How does an antibody grip a surface that mixes grease with charge? The target here is a CUB domain-containing protein from hard ticks (Ixodidae). At this site, hydrophobic side chains on strands and loops share space with acidic, basic and small polar ones, and a binder has to cover the first kind without stranding the others away from water.

Target sequence: MEFITTPRFPDDYPPNTDCVWIIEPDVWGTQVKLNFSSFSLEDNCSVDWLDVKSGSNGLAPSVNHYCGQRNPSTLIGTAFMLIFHSDSVGSAKGFNISISAVGLGE

Starting antibody Fv: VH: QVQLQQSAAELARPGASVKMSCKASGYTFTDYFMHWIKQRPGQGLEWIGYIDTDNGNTEYNQKFRDKTTLTADKSSSTAYMQLSSLTSEDSAVYYCARTSGIFVSLDYWGQGTLVTVSA VL: QAVVTQESALTTSPGETVTLTCRSSTGAVTTSHDVNWVQEKPDHLFTGLIGGTSRRIPGVPARFSGSLIGDKAALTITGAQTEDEAIYFCALWHNGQFVFGGGTKLTVL

Predicted structure:
């Protein structure tokens, strides 16, 4: 099981930050599961946000735009690209996302 | 230094086909998608489509699907666009521009290829 | 199909802050549209400025910034310079396509 977090997590994330993650399964033909164990971004969704794309490149469809304090639902897919942005003002604890492989059968 | 060098202007008759090129240098060709954009005189820009230069997969604006064919040659770091069944509506400047495999940023553009279709 | 609308022309002066906007006919512009801003200078010289809504392309002067303001995307030039006189296009990545706005002619006097 792997984790990804905003920089400095669990401390507040830095201003003017852009992070990108590409999440693919290690085993061909399997899926990945994203579980948001913690999620807290600045309430103004136009300035601090996490965008999730269903695929492993920038041209993949965006499936969700997350911000604010509510934990996102678990996501399952064949690949994900996550893009985090913060502006110069405001901060919060950020996020911690656990990543696991999903086999068929449960 | 990133460069996208496009082929020379084309003069063609209606019904003909033209094939233009976009030669990339200064970066790893297969790490970027190549997009093509049309600009008619005094008008805005229209997106034509892209090619994934690594695997050859393409996506087209529906308007151009039957008009255009996008290809790429990894060994020469060159993308190609063919326009078929030319009409006067195809007279325009055509640009190539790239996006990375990570960000959707049309960061570098070619200088354009002018296509003129006249009877 | 989506129509992307920009101001046709804006005038500013050196040192002023100017904001160009980009609106979609289909609804609010969000980060899922991966907004691009592109500059066209005379003789068809196109240069990317912003991608992914707010990501400044390397080498672009820091006075250029991209954001979302309400339901629109925005390009802000903080401290405009005379060489910023150009046509600025926004483009939205939507439903597997780029859709370009009509462009804004910025005059710097």
């Amino acid at each position: 099981m792997e984790f990804i977090t905003t920089p400095r997590f669990p401390d507040d994330y830095p201003p003017n930050t852009d992070c990108v993650w590409i999440i693919e399964p290690d085993v061909w033909g399997t899926q990945v599961k994203l579980n948001f164990s913690s999620f807290s971004l600045e309430d103004n969704c136009s300035v601090d946000w996490l965008d999730v794309k269903s695929g492993s490149n920038g041209l993949a469809p965006s499936v969700n735009h997350y911000c604010g304090q509510r934990n996102p639902s678990t996501l399952i897919g064949t690949a994900f690209m996550l893009i985090f942005h913060s502006d110069s003002v405001g901060s919060a604890k950020g996020f911690n996302i656990s990543i696991s492989a999903v086999g068929l059968g449960e | 230094q990133v460069q996208l060098q496009q082929s020379a202007a084309e003069l063609a008759r209606p019904g003909a086909s033209v094939k233009m090129s976009c030669k990339a240098s200064g970066y790893t060709f297969t790490d970027y998608f190549m997009h093509w954009i049309k600009q008619r005189p005094g008008q805005g820009l229209e997106w034509i489509g892209y090619i994934d230069t690594d695997n050859g997969n393409t996506e087209y604006n529906q308007k151009f699907r039957d008009k255009t064919t996008l290809t790429a040659d990894k060994s020469s770091s060159t993308a190609y666009m063919q326009l078929s069944s030319l009409t006067s509506e195809d007279s325009a400047v055509y640009y190539c521009a790239r996006t990375s495999g990570i960000f959707v940023s049309l960061d570098y553009w070619g200088q354009g290829t002018l296509v003129t279709v006249s009877a | 199909q989506a129509v992307v609308t920009q101001e046709s022309a804006l005038t500013t002066s050196p040192g002023e802050t100017v904001t160009l906007t980009c609106r979609s006919s289909t609804g609010a512009v969000t980060t899922s549209h991966d907004v691009n801003w592109v500059q066209e200078k005379p003789d068809h010289l196109f240069t990317g400025l912003i991608g992914g809504t707010s990501r400044r392309i390397p080498g672009v002067p820091a006075r250029f910034s991209g954001s979302l303001i309400g339901d629109k995307a925005a390009l802000t030039i903080t401290g405009a310079q005379t060489e910023d006189e150009a046509i600025y296009f926004c483009a939205l990545w939507h439903n597997g396509q780029f859709v370009f706005g009509g462009g804004t002619k910025l005059t710097v006097l």

Every structure and binding outcome here is computed, not measured. Binder residues are marked HC (heavy chain) or LC (light chain) and numbered sequentially along each chain; unmarked residues belong to the target. Each variant is compared with the parent sequence, the best design up to that point.

## Variant 1: CDR-H3 and CDR-L1

Is predicted binding stronger or weaker with HC G101->P + LC T31->F?

Prediction: Stronger, and both substitutions enter the parent sequence.

LC T31 packs against W49 and H65 and hydrogen-bonds to H65. Phenylalanine gives up that bond and W49, but lies across C45, S46 and H65. HC P101 keeps glycine's backbone hydrogen bond with G58 and may stiffen the loop. Nearby, HC I102 and HC F103 gain I83, HC F103 leaves V20, and LC S54 shifts its hydrogen bond from H85 to the S46 backbone. Neither substitution can be credited alone.

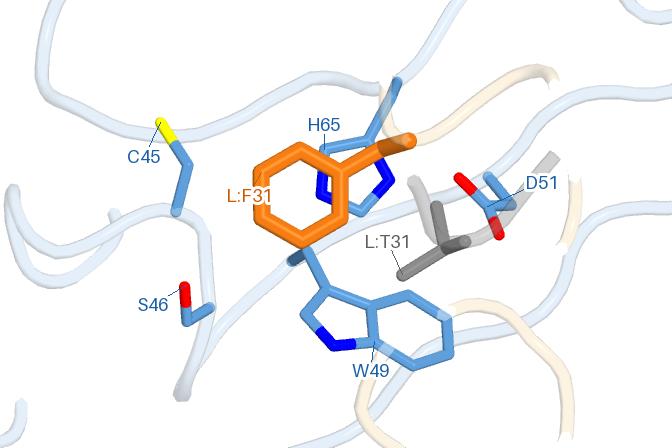
LC T31->F beside target C45, S46, W49, D51 and H65, with the old side chain gray, the new one orange and target residues blue. Throughout, dashed lines are the polar contacts of just the one model drawn; the text counts only contacts that most of the models share.

## Variant 2: CDR-L1

What effect does LC S32->M have on modelled binding?

Prediction: Favourable, so the methionine is carried forward.

Serine hydrogen-bonds to S62, whereas methionine packs against both S62 and N64. Water competes readily for an exposed hydrogen bond, so a long, flexible side chain that covers more surface is plausibly worth more, even against polar residues.

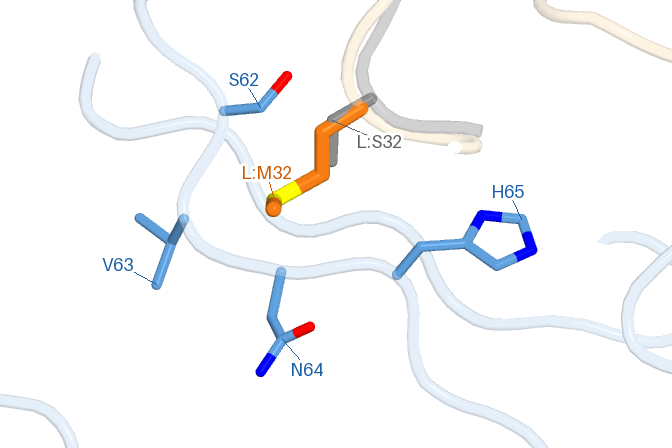
LC S32->M with target S62, V63, N64 and H65.

## Variant 3: CDR-H3

Does HC V104->T make a better, worse or equivalent binder in the model?

Prediction: A worse binder. The valine stays.

Both side chains rest on L59, and the variant even adds a contact between LC M32 and V63. Threonine has roughly valine's shape but replaces a methyl with a hydroxyl. The likely cost is pressing that polar group against a leucine, which cannot hydrogen-bond to it.

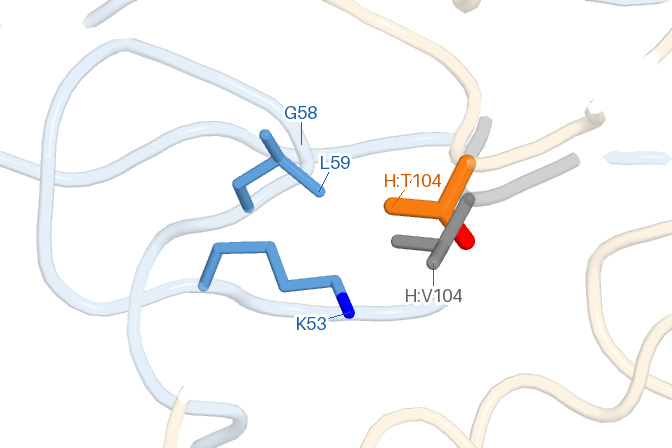
HC V104->T with target K53, G58 and L59.

## Variant 4: CDR-L3

Does LC G96->L strengthen predicted binding?

Prediction: Yes, and it joins the parent sequence.

Glycine makes no lasting contact with the target, while leucine reaches P61. Proline's ring is a nonpolar surface, so the gain probably comes from covering a patch this loop previously left unused.

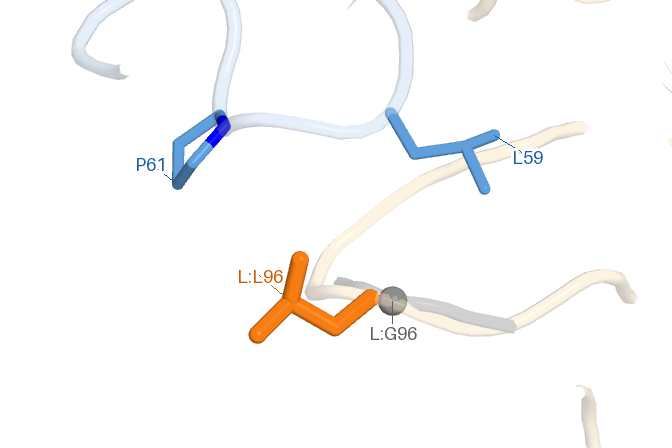
LC G96->L with target L59 and P61.

## Variant 5: CDR-L3

Is LC W93->M deleterious to computed binding?

Prediction: Yes, severely. The tryptophan is retained.

Tryptophan does two jobs, packing against L59 and hydrogen-bonding to its backbone. Methionine has neither the broad ring nor the NH donor, and only grazes L59. New contacts from HC F103 to D18 and from HC V104 to G58 do not appear to compensate.

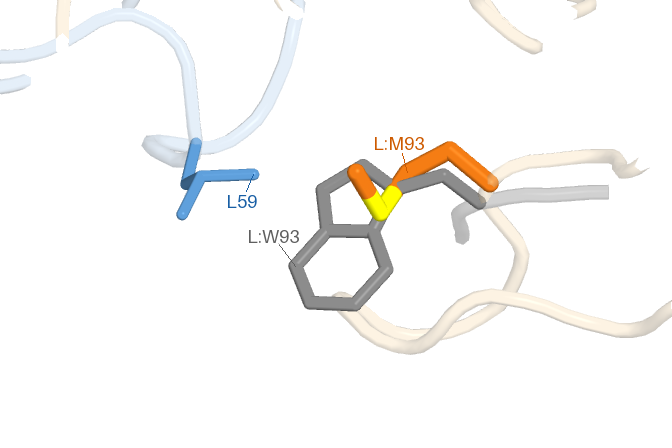
LC W93->M with target L59.

## Variant 6: CDR-H2

Stronger or weaker: how is HC Y50->K expected to bind?

Prediction: Weaker, so the parent sequence is unchanged.

Lysine packs on L59 just as tyrosine does, so the contact itself survives. The difference is probably chemical: lysine brings a positive charge next to a hydrophobic residue and finds no acidic partner on the target.

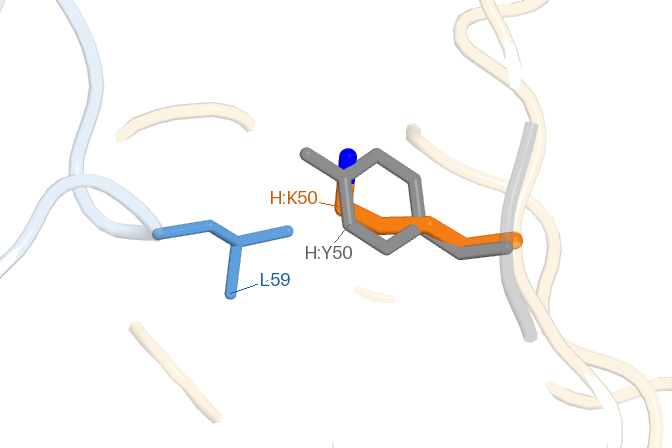
HC Y50->K with target L59.

## Variant 7: CDR-H2

How does HC Y50->R affect predicted binding?

Prediction: Very unfavourably, and it is discarded.

Tyrosine sits against L59, but with arginine the complex cannot be placed reliably, so there are no new contacts to interpret. A bulky, strongly hydrated cation may be even harder than lysine to accommodate beside the leucine.

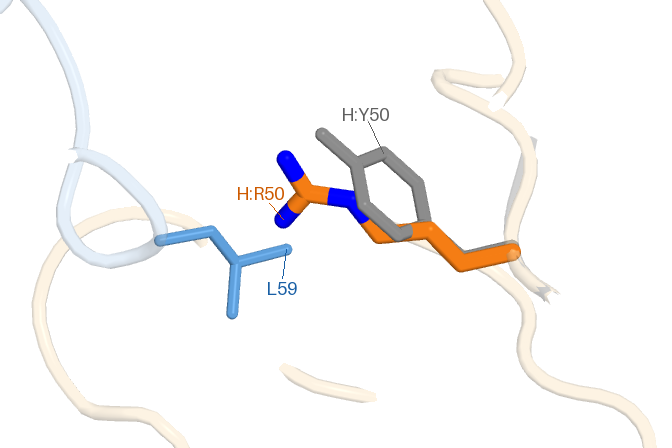
HC Y50->R laid onto the parent's pose, with target L59.

## Variant 8: CDR-H1

Better, worse or equivalent: where does the model place HC F33->L?

Prediction: Worse. The phenylalanine remains.

The aromatic ring spans N57 and L59, while leucine holds on to L59 only. Both side chains are hydrophobic, which suggests that the ring's reach and flat face matter here too.

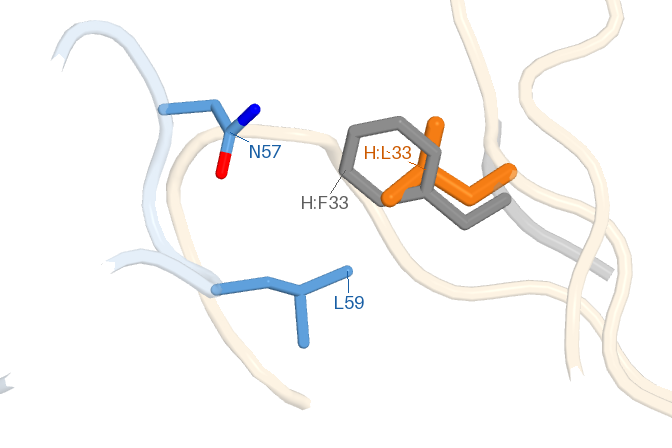
HC F33->L with target N57 and L59.

## Variant 9: CDR-H3 and CDR-L2

Does HC S105->E + LC S54->T strengthen modelled binding?

Prediction: Yes, and both are carried forward.

The contacts do not explain this result. HC position 105 has no persistent target contact as either serine or glutamate. LC S54 packs on S46 and hydrogen-bonds to its backbone, whereas threonine merely brushes it. An effect on loop shape or overall charge is possible, but cannot be assigned to either substitution.

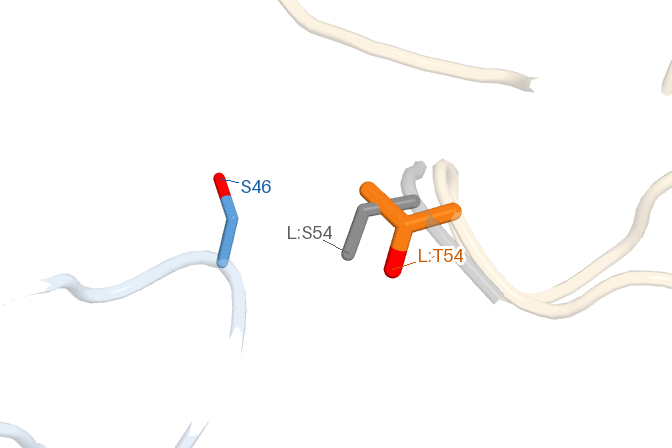
LC S54->T with target S46.

## Variant 10: CDR-H1 and CDR-H3

Is HC F33->N + HC I102->F deleterious to predicted binding?

Prediction: Yes, by a wide margin. Neither is kept.

In the parent, HC F33 covers N57 and L59, and HC I102 sits on the strand residues V20 and I83. The variant has no trustworthy pose. Asparagine removes a ring that leucine already failed to replace, and phenylalanine may crowd the strands, but either or both could be responsible.

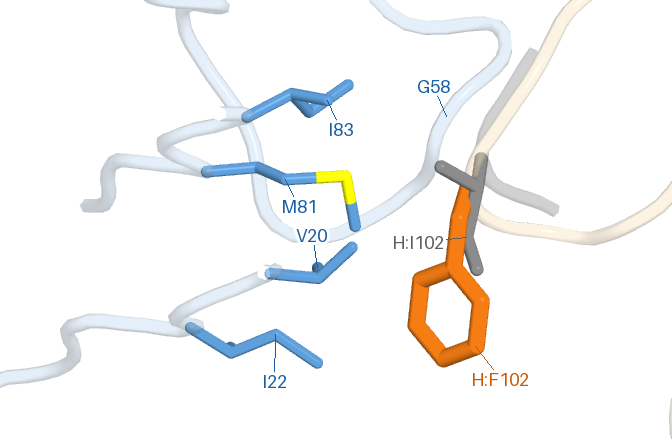
HC I102->F with target V20, I22, G58, M81 and I83.

## Variant 11: CDR-H3 and CDR-L3

Is computed binding stronger or weaker for HC V104->A + LC L96->V?

Prediction: Weaker, and the parent sequence stands.

Both substitutions shorten a hydrophobic side chain. HC V104 packs on L59, but alanine only skims G58 and L59. LC L96 reaches P61, while valine makes no steady contact. Lost nonpolar packing is the likely cause, though the share from each position is unknown.

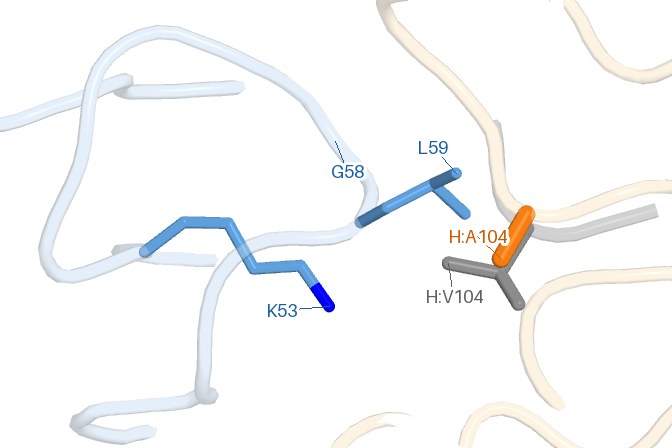
HC V104->A with target K53, G58 and L59.

## Variant 12: CDR-H2

What does HC Y50->F do to expected binding?

Prediction: It is neutral, so the tyrosine stays.

Either ring packs on L59. Removing the hydroxyl makes little difference, suggesting that tyrosine contributes through its uncharged carbon surface.

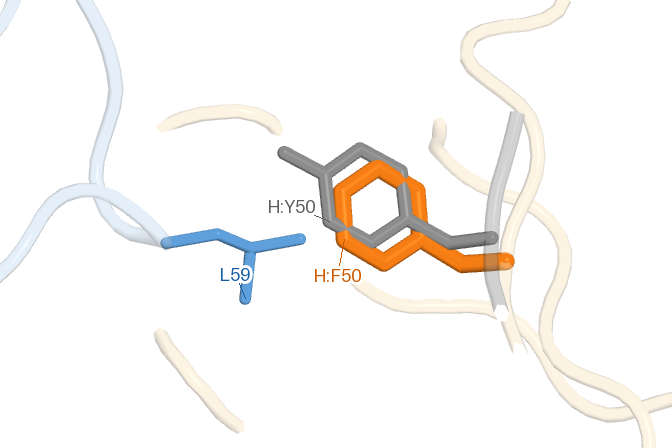
HC Y50->F with target L59.

## Variant 13: CDR-H2 and CDR-H3

Is HC T53->P + HC F103->Y a better, worse or equivalent binder in the model?

Prediction: A better binder. Both substitutions pass into the parent sequence.

By this stage HC F103 makes only glancing contact with D18 and I83, and tyrosine settles onto I83. HC position 53 has no stable target contact before or after, although proline could restrain its loop. The firmer packing is the visible change, but the two effects are not separated.

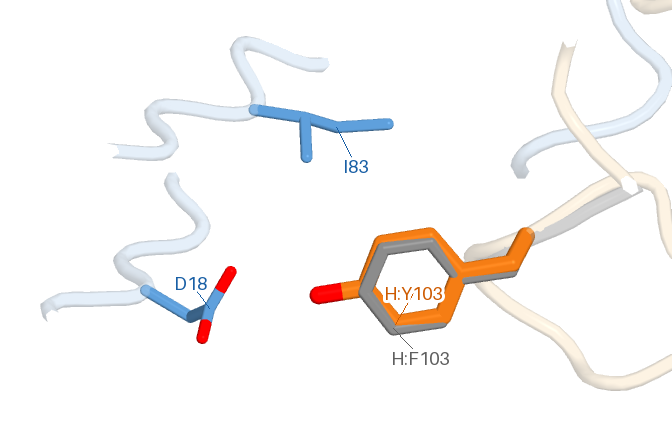
HC F103->Y with target D18 and I83.

## Variant 14: CDR-H2 and CDR-L2

Does HC Y50->L + LC T54->V strengthen predicted binding?

Prediction: No, it stays about the same, and neither is adopted.

Leucine at HC position 50 has only a light touch on L59, where tyrosine packs against it. LC T54 rests on S46 in the current parent, and valine does likewise. Unless the two effects cancel, neither the HC ring nor the LC hydroxyl seems essential.

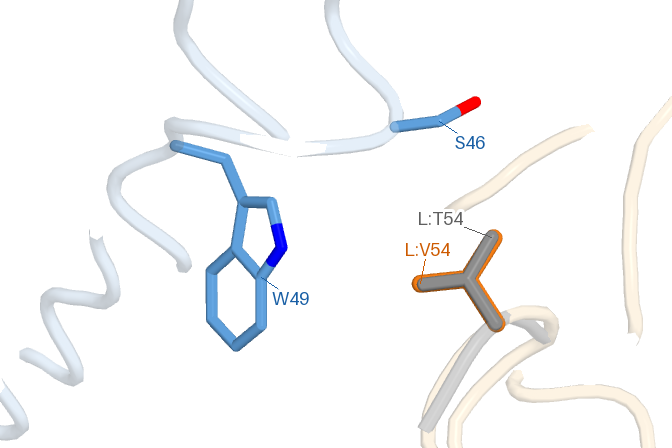
LC T54->V with target S46 and W49.

## Variant 15: CDR-H2

Is HC Y50->R deleterious to modelled binding in the current parent sequence?

Prediction: Yes, strongly so, and it is rejected again.

Tyrosine's packing on L59 once more gives way to a complex with no dependable pose. The substitutions adopted since variant 7 do not rescue arginine. With phenylalanine and leucine apparently tolerated, positive charge is the likeliest problem at this position.

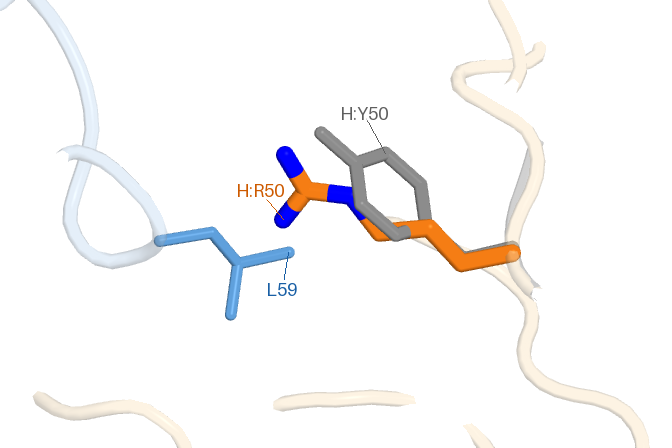
HC Y50->R laid onto the current parent's pose, with target L59.

## Variant 16: CDR-H3 and CDR-L3

Stronger or weaker: what is expected of HC Y103->S + LC L96->F?

Prediction: Much weaker. Both are dropped.

HC Y103 packs on I83, but serine loses it and just grazes G58. LC F96 keeps leucine's contact with P61 and adds A60, while LC R55 gains W49. Uncovering I83 is the more obvious suspect, yet the larger ring in CDR-L3 is not tested alone and may also carry a cost.

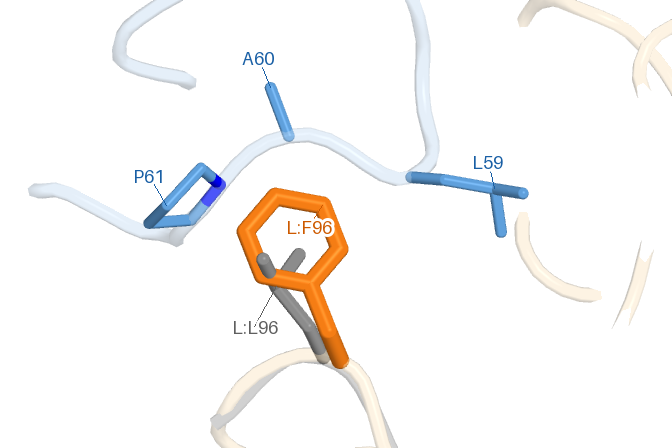
LC L96->F with target L59, A60 and P61.

## Variant 17: CDR-L1

What effect does LC D34->M have on computed binding?

Prediction: A very unfavourable one. The aspartate stays.

Aspartate forms a salt bridge with K53, despite lying near the like charge of D51. Methionine removes both interactions and makes only marginal contact with D51, K53 and S62. LC F31 also slips from C45 and S46 towards W49, and LC T54 loses S46. The salt bridge probably outweighs the repulsion and helps position the light chain.

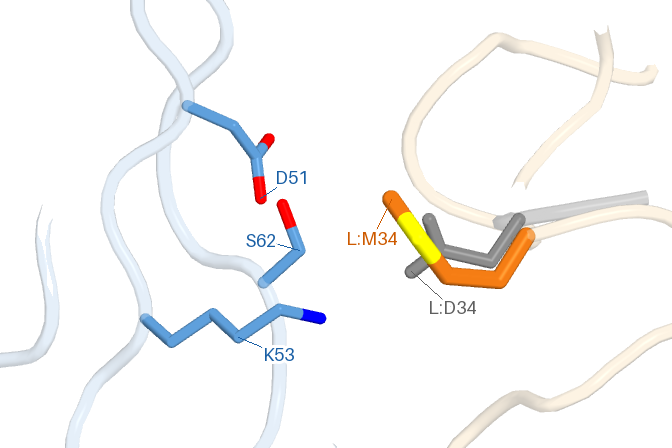
LC D34->M with target D51, K53 and S62.

## What this target wants

The best design overall is variant 13, which is predicted to bind far better than the start and has a confidently modelled interface. It carries HC T53->P + HC G101->P + HC F103->Y + HC S105->E + LC T31->F + LC S32->M + LC S54->T + LC G96->L.

Final design: VH: QVQLQQSAAELARPGASVKMSCKASGYTFTDYFMHWIKQRPGQGLEWIGYIDPDNGNTEYNQKFRDKTTLTADKSSSTAYMQLSSLTSEDSAVYYCARTSPIYVELDYWGQGTLVTVSA VL: QAVVTQESALTTSPGETVTLTCRSSTGAVTFMHDVNWVQEKPDHLFTGLIGGTTRRIPGVPARFSGSLIGDKAALTITGAQTEDEAIYFCALWHNLQFVFGGGTKLTVL

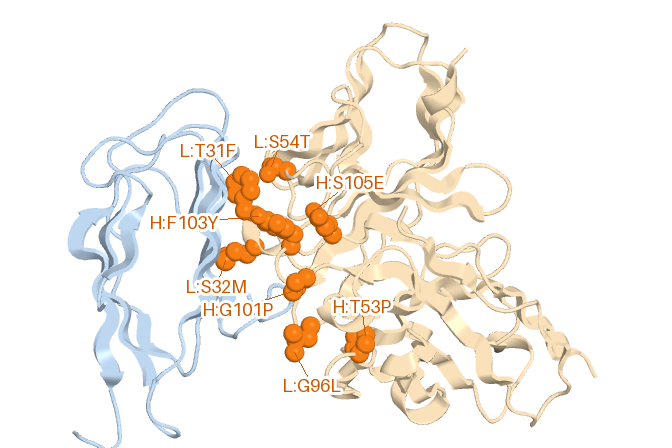
The whole final complex, with the target pale blue, the binder pale orange and the side chains that differ from the start as orange spheres.

Above all, the predictions favour uncharged, largely hydrophobic packing around L59. That means tryptophan at LC 93 for its ring and its hydrogen bond to the target backbone, phenylalanine at HC 33 to reach N57 as well, and valine at HC 104. HC 50 is more permissive, accepting tyrosine, phenylalanine and possibly leucine. Beside this cluster, HC P101 holds a backbone hydrogen bond to G58.

Further out, they favour side chains long enough to cover neighbouring surface: LC M32 on S62 and N64, and LC L96 on P61. LC F31 on C45, S46 and H65, and HC I102 and HC Y103 on the V20 and I83 patch, fit the same picture, though they are only varied in pairs. Charge is favoured where it has a partner, as LC D34 does in K53.

The changes to avoid, on these predictions, are a positive charge at HC 50, a polar group at HC 104, trimming side chains that cover L59, P61 or I83 (HC 50 perhaps excepted), and trading the K53 salt bridge for a hydrophobic residue.